Substitutions in a nanobody directed at the DOCK7 C2 domain

The target is the C2 DOCK-type domain of mouse dedicator of cytokinesis protein 7.

Target sequence: RNLLYIYPQSLNFANRQGSARNITVKVQFMYGEDPSNAMPVIFGKSSCSEFSKEAYTAVVYHNRSPDFHEEIKVKLPATLTDHHHLLFTFYHVSCQQKQNTPLETPVGYTWIPMLQNGRLKTGQFCLPVSLEKPPQAYSVLSPEVPLPGMKWVDNHKGVFNVEVVAV

Starting nanobody, numbered sequentially along the chain: EVQLVESGGGLVQAGGSLRLSCAASGFVELDRQQYWYRQAPGKQRVVVASIYPARYLFYSNSVKGRFTISRDNAKNTVYLQMNSLKPEDTAVYYCARRGPNYTYYHPHWGQGTQVTVSS

Predicted starting complex, target first:
Amino acid sequence: RNLLYIYPQSLNFANRQGSARNITVKVQFMYGEDPSNAMPVIFGKSSCSEFSKEAYTAVVYHNRSPDFHEEIKVKLPATLTDHHHLLFTFYHVSCQQKQNTPLETPVGYTWIPMLQNGRLKTGQFCLPVSLEKPPQAYSVLSPEVPLPGMKWVDNHKGVFNVEVVAV
Amino acid sequence: EVQLVESGGGLVQAGGSLRLSCAASGFVELDRQQYWYRQAPGKQRVVVASIYPARYLFYSNSVKGRFTISRDNAKNTVYLQMNSLKPEDTAVYYCARRGPNYTYYHPHWGQGTQVTVSS
């Protein structure tokens, strides 16, 4: 069966300017670059009959370099293209939230293309994290290559450790 | 609704052992990720061990080889066996559990149990 397990492990934002210290990571399986194109392929609902378009790591308060060590299970589509990728969006969660809604501020972005040379891209990664939303055509590119005009946490150094395992 | 209650903390001499328990009431699903965190005075709350539903256990480098996380599904209880304790292990230990789906990033926390390791 084509299952994907994603293990967000750790993040190092010690050298990120700003106040991000209550950090969660949103994980989405994407087709194309539009944020609305998150695929409903993530296991995680209390009912086992429904898939989610997203999953979040547990928030770790007051830690700029959190250890997550989460497990996220994904059902792979039968056919993968160069536009399929994992998108990681990092949020700061504010303690000053309104009663009905937490205040979430995006503080970084990174991604993993699902295919490299026609093969499923798996293994251990230490990814750089962009300070800004990726450009419109990012889904066919790798964050490991600096893109013109983008700003990166810690000058493009790898700061996000994540493992991807296919089963 | 899930309520987590830690027990088994206390005062112990260096080199000694303690077993922490985290009893869950109002259980919905046991196949969710469960954790032990600790918070030493003046320090950040950090994960020390977790038990994944599908694959493997995690231990922080500071406790690897000395601590063992386990669970008993019949009792809805997660354990942390702590051996060869050091003064650096002194902290409030919290268990945590993910909610029923991953769109909610606030884990359920227990109240904490104090572990004090005398030199």

All structures and effects described here come from computation, and none has been measured experimentally.

1. The first candidate carries P53T, replacing a CDR2 proline that only grazes target E71. Predicted binding is reduced, and the starting design remains the running best. The calculation finds no reliable placement for this candidate, so contacts cannot explain the result.

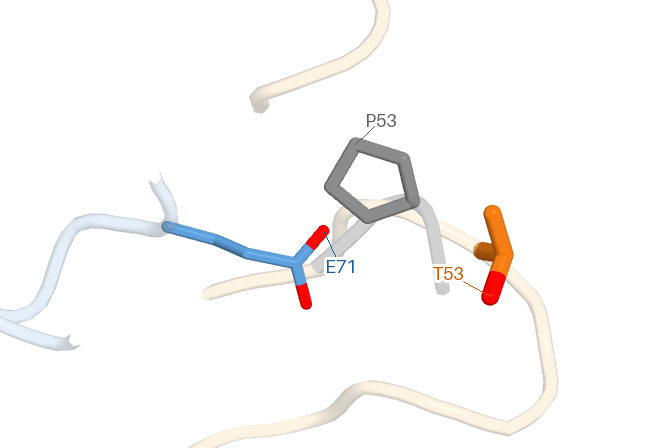
Binder substitution P53T beside target E71, with the old side chain gray, the new one orange and target residues blue. Only one of the repeated predictions is pictured each time, with dashes for its possible hydrogen bonds; a bond that most other predictions lack is treated as absent in the text.

2. H106G removes a CDR3 histidine that rests against target V59 and Y61 and hydrogen-bonds to the latter. Predicted binding is improved, and the substitution is carried forward. Glycine merely brushes target A58, but the pose shifts: binder N101 replaces Y102 against target A55 and pairs its backbone with that of target Y56, while binder Y104 reaches target T24. A small, flexible residue probably lets the loop settle differently, outweighing the lost hydrogen bond between binder Y35 and target E70.

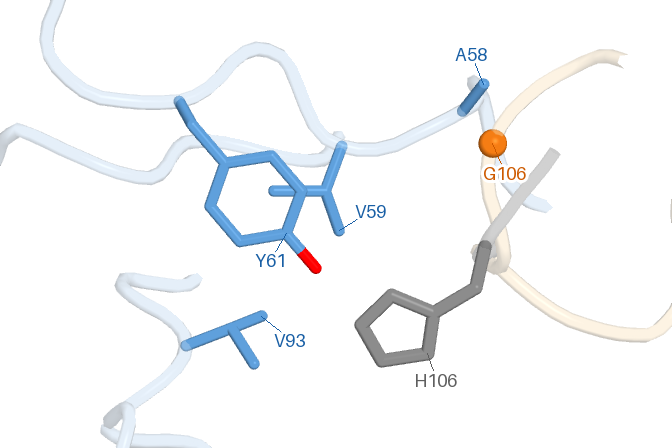
Binder H106G with target A58, V59, Y61 and V93.

3. P100Y puts tyrosine in place of a CDR3 proline in marginal contact with target G44. Predicted binding is essentially unchanged, so the proline stays. The tyrosine lies against target K45 and forms a backbone hydrogen bond with it, but the pose moves and binder Y52 loses contacts with target Y7, H69 and E70. Gains and losses appear to cancel.

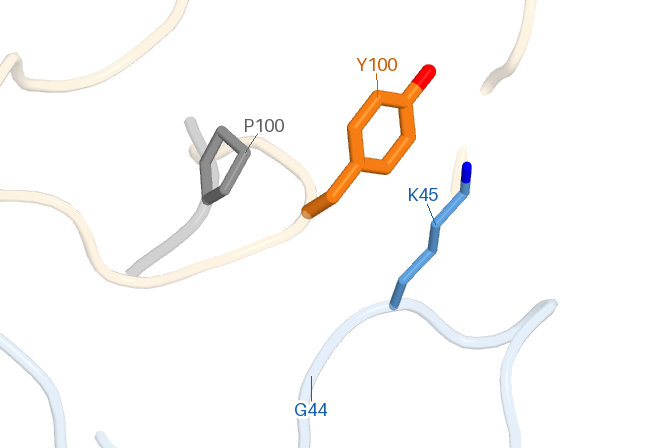
Binder P100Y with target G44 and K45.

4. N101D alters a CDR3 asparagine that contacts target A55 and hydrogen-bonds to the backbones of target F43 and Y56. The calculation disfavors it, and asparagine is retained. Aspartate gives up these interactions and sits against target K45, while binder Y104 loses packing with target P102 and E104. A negative charge may be poorly suited to a site near backbone carbonyls and target E70.

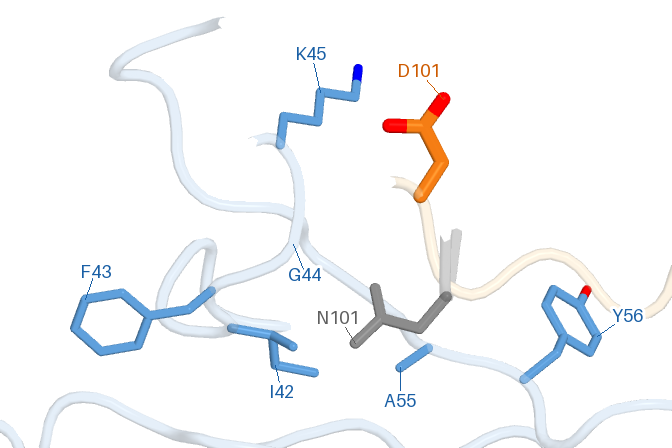
Binder N101D with target F43, K45, A55 and Y56.

5. Y52F removes the hydroxyl from a CDR2 tyrosine that lies among target Y7, H69, E70 and E71 and hydrogen-bonds to the H69 backbone. Predicted binding is stronger, making this the running best. Phenylalanine keeps contact with target Y7, H69 and E71, and binder R32 regains a hydrogen bond to the backbone of target G44. The ring seems to be what matters, and the hydroxyl's bond may not repay the cost of taking it out of water.

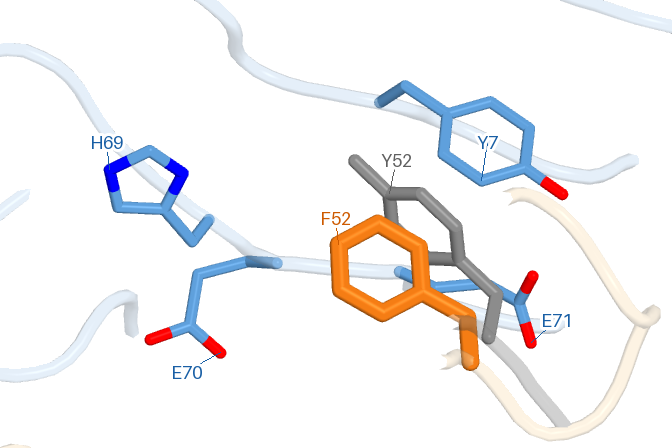
Binder Y52F with target Y7, H69, E70 and E71.

6. In the binder's CDR2, Y56R replaces a tyrosine that leans on target Y7. The candidate is favored by the calculation and becomes the running best. Arginine preserves that contact and adds a salt bridge to target E163. Its long side chain probably suits these strands because it offers both a surface for the aromatic ring and a positive charge for the carboxylate.

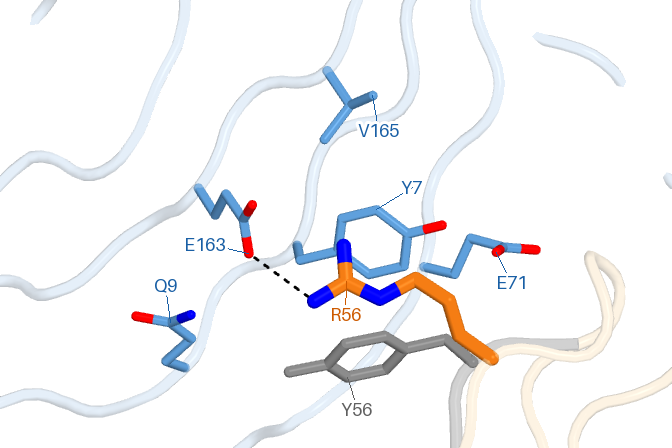
Binder Y56R with target Y7, Q9, E71, E163 and V165.

7. R32Y exchanges a CDR1 arginine that touches target K45 and hydrogen-bonds to the backbone of target G44. Predicted binding is slightly improved, and the substitution is kept. The tyrosine has no persistent target contact, but binder E29 and P100 now meet target K45. The benefit may be indirect, perhaps from removing a positive charge beside that lysine.

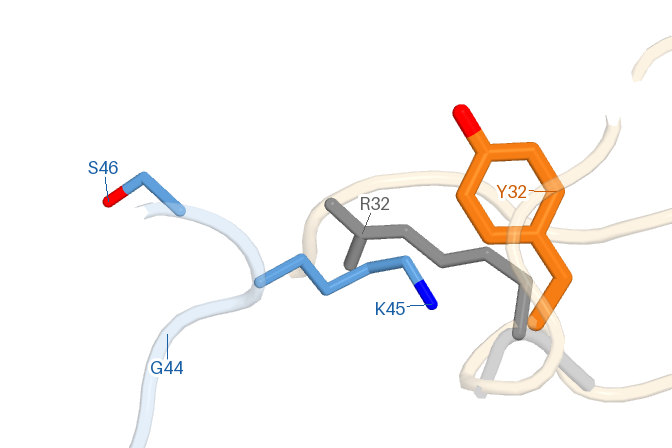
Binder R32Y with target G44, K45 and S46.

8. R56W places tryptophan where the binder's arginine contacts target Y7 and pairs with target E163. Predicted binding is much weaker, and arginine stays. Tryptophan touches target Y7 and V165 but cannot form the salt bridge, and binder framework residue Q44 loses hydrogen bonds to target H62 and N63. Since arginine also outperforms tyrosine here, charge pairing likely matters more than aromatic surface.

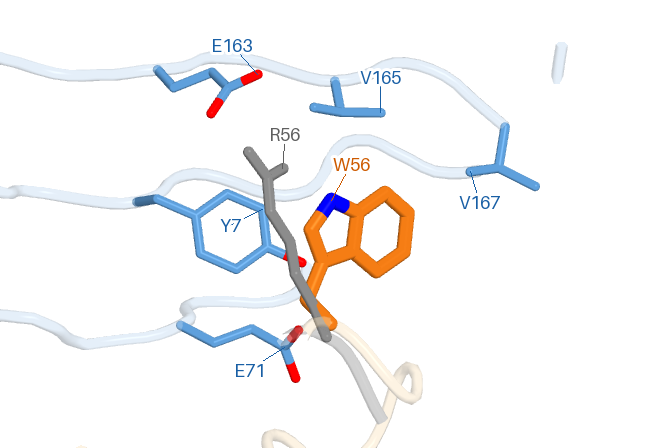
Binder R56W with target Y7, E163 and V165.

9. P53H changes the CDR2 proline at the fringe of target E71. The running best stands, as predicted binding is reduced. Histidine contacts and hydrogen-bonds to both target Y5 and E71, yet binder Q44 loses its bonds to target H62 and N63. With threonine also disfavored, proline may maintain a loop shape that is worth more than added local contacts.

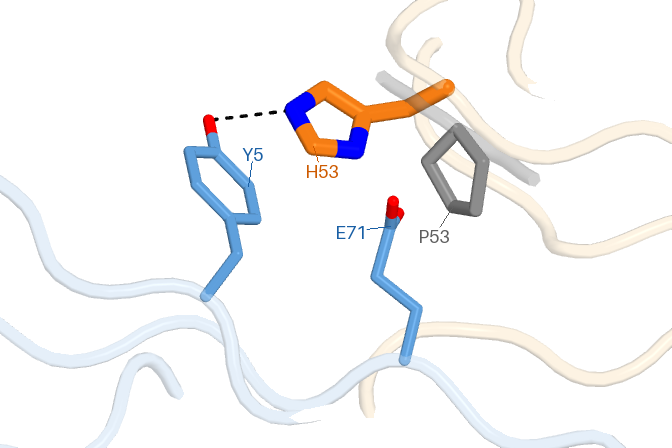
Binder P53H with target Y5 and E71.

10. G99S adds a small side chain at a CDR3 position with no lasting target contact. The calculation shows no clear preference, and glycine remains. Serine only skims target K45, which suggests that it contributes little to the interface.

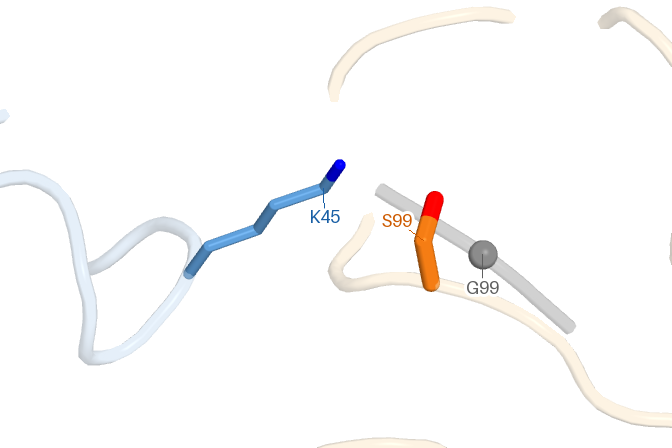
Binder G99S with target K45.

11. A54S+Y102G alters two binder loops. A54 in CDR2 rests on target Y5 and bonds through its backbone to target E71, while Y102 in CDR3 lightly touches target S52, E54 and Y56. Predicted binding is slightly stronger, and both substitutions are carried forward. Serine keeps alanine's contacts and adds a side-chain hydrogen bond to target E71, glycine just reaches target Y56, and binder N101 gains a bond to target E70. The new bonds or a freer CDR3 could be responsible, but neither substitution is tested alone.

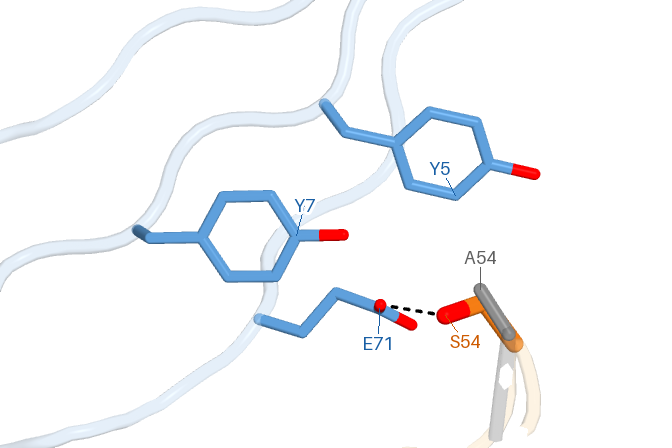
Binder A54S with target Y5, Y7 and E71.

12. N101S shortens the CDR3 asparagine, which now contacts target A55 and hydrogen-bonds to target E70 and the backbone of target Y56. Predicted binding is about the same, and the substitution is not adopted. Serine retains only the backbone pairing. Because the disfavored aspartate loses that pairing, it may matter more than the asparagine's side-chain contacts.

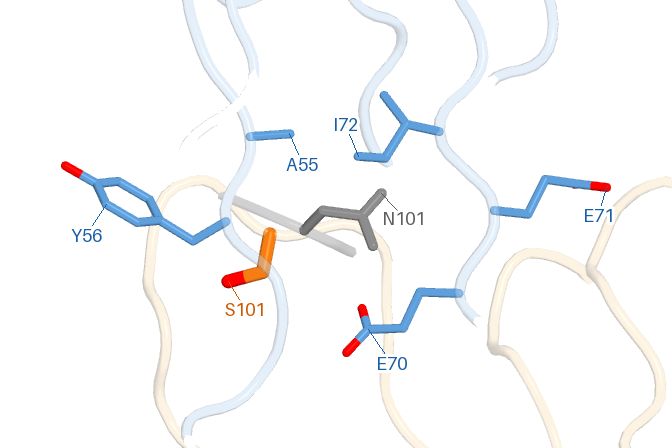
Binder N101S with target A55, Y56 and E70.

13. Y104L replaces a CDR3 tyrosine nestled among target T24, Y56, V59, V93, P102 and E104, with hydrogen bonds to E104 and the V59 backbone. This candidate is disfavored by the calculation and set aside. Leucine keeps the backbone bond and contact with target T24 and Y56, but loses the rest. It probably lacks the reach to fill the site, and it has no hydroxyl to offer target E104.

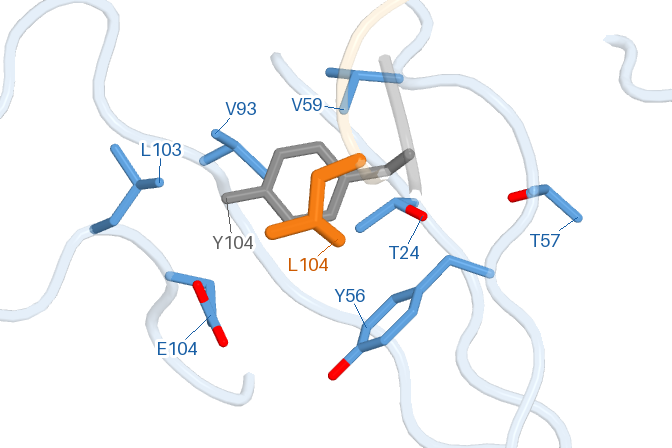
Binder Y104L with target T24, Y56, V59, V93 and E104.

14. R98I changes a CDR3 arginine that lies against target A58 and E70, forms a salt bridge with E70 and hydrogen-bonds to the backbone of target Y56. Predicted binding is weaker, so arginine is kept. Isoleucine preserves the packing but neither polar interaction, suggesting that nonpolar contact alone is insufficient beside this glutamate.

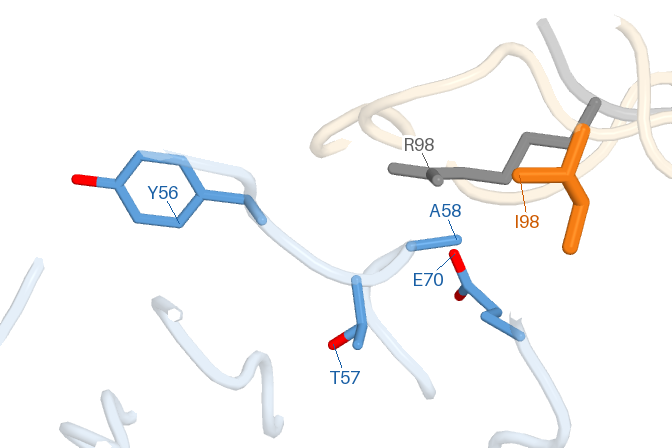
Binder R98I with target Y56, T57, A58 and E70.

The best design overall is candidate 11, which carries R32Y+Y52F+A54S+Y56R+Y102G+H106G. Its predicted binding is far stronger than that of the starting nanobody, and its interface is modelled with confidence.

Final sequence: EVQLVESGGGLVQAGGSLRLSCAASGFVELDYQQYWYRQAPGKQRVVVASIFPSRRLFYSNSVKGRFTISRDNAKNTVYLQMNSLKPEDTAVYYCARRGPNGTYYGPHWGQGTQVTVSS

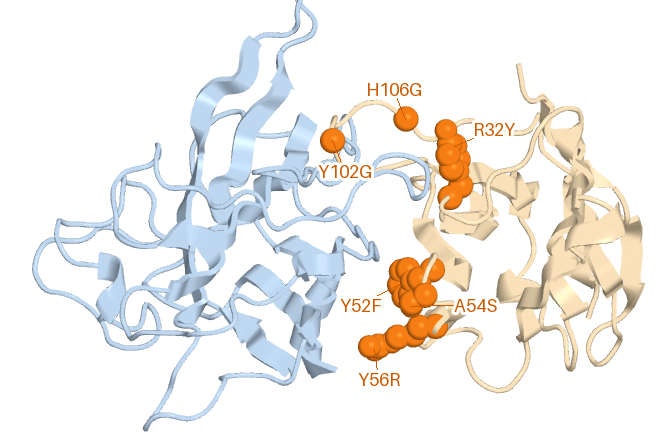
The whole final complex, with the target pale blue, the binder pale orange and side chains that differ from the start as orange spheres.

Against this target, the predictions favor arginines at binder positions 56 and 98, paired with target E163 and E70 respectively, and a tyrosine at 104 that fills the site around target V59 and bonds to target E104. In CDR2 they prefer phenylalanine to tyrosine at 52, followed by proline at 53. In CDR3 they favor glycine at 106 and a neutral residue at 101, asparagine or serine, that keeps backbone pairing with target Y56. Smaller gains come with tyrosine at binder position 32 and with serine at 54 combined with glycine at 102. Binder D31, Q33, Q44, F58 and Y105 also support the modelled interface, although no candidate varies them.

The calculation disfavors hydrophobic replacements for the two arginines, aspartate at 101, leucine at 104, and threonine or histidine at 53. Extra contact with target K45 from binder positions 99 or 100 brings no predicted benefit, and new local contacts appear most useful when the salt bridges and the rest of the interface are preserved.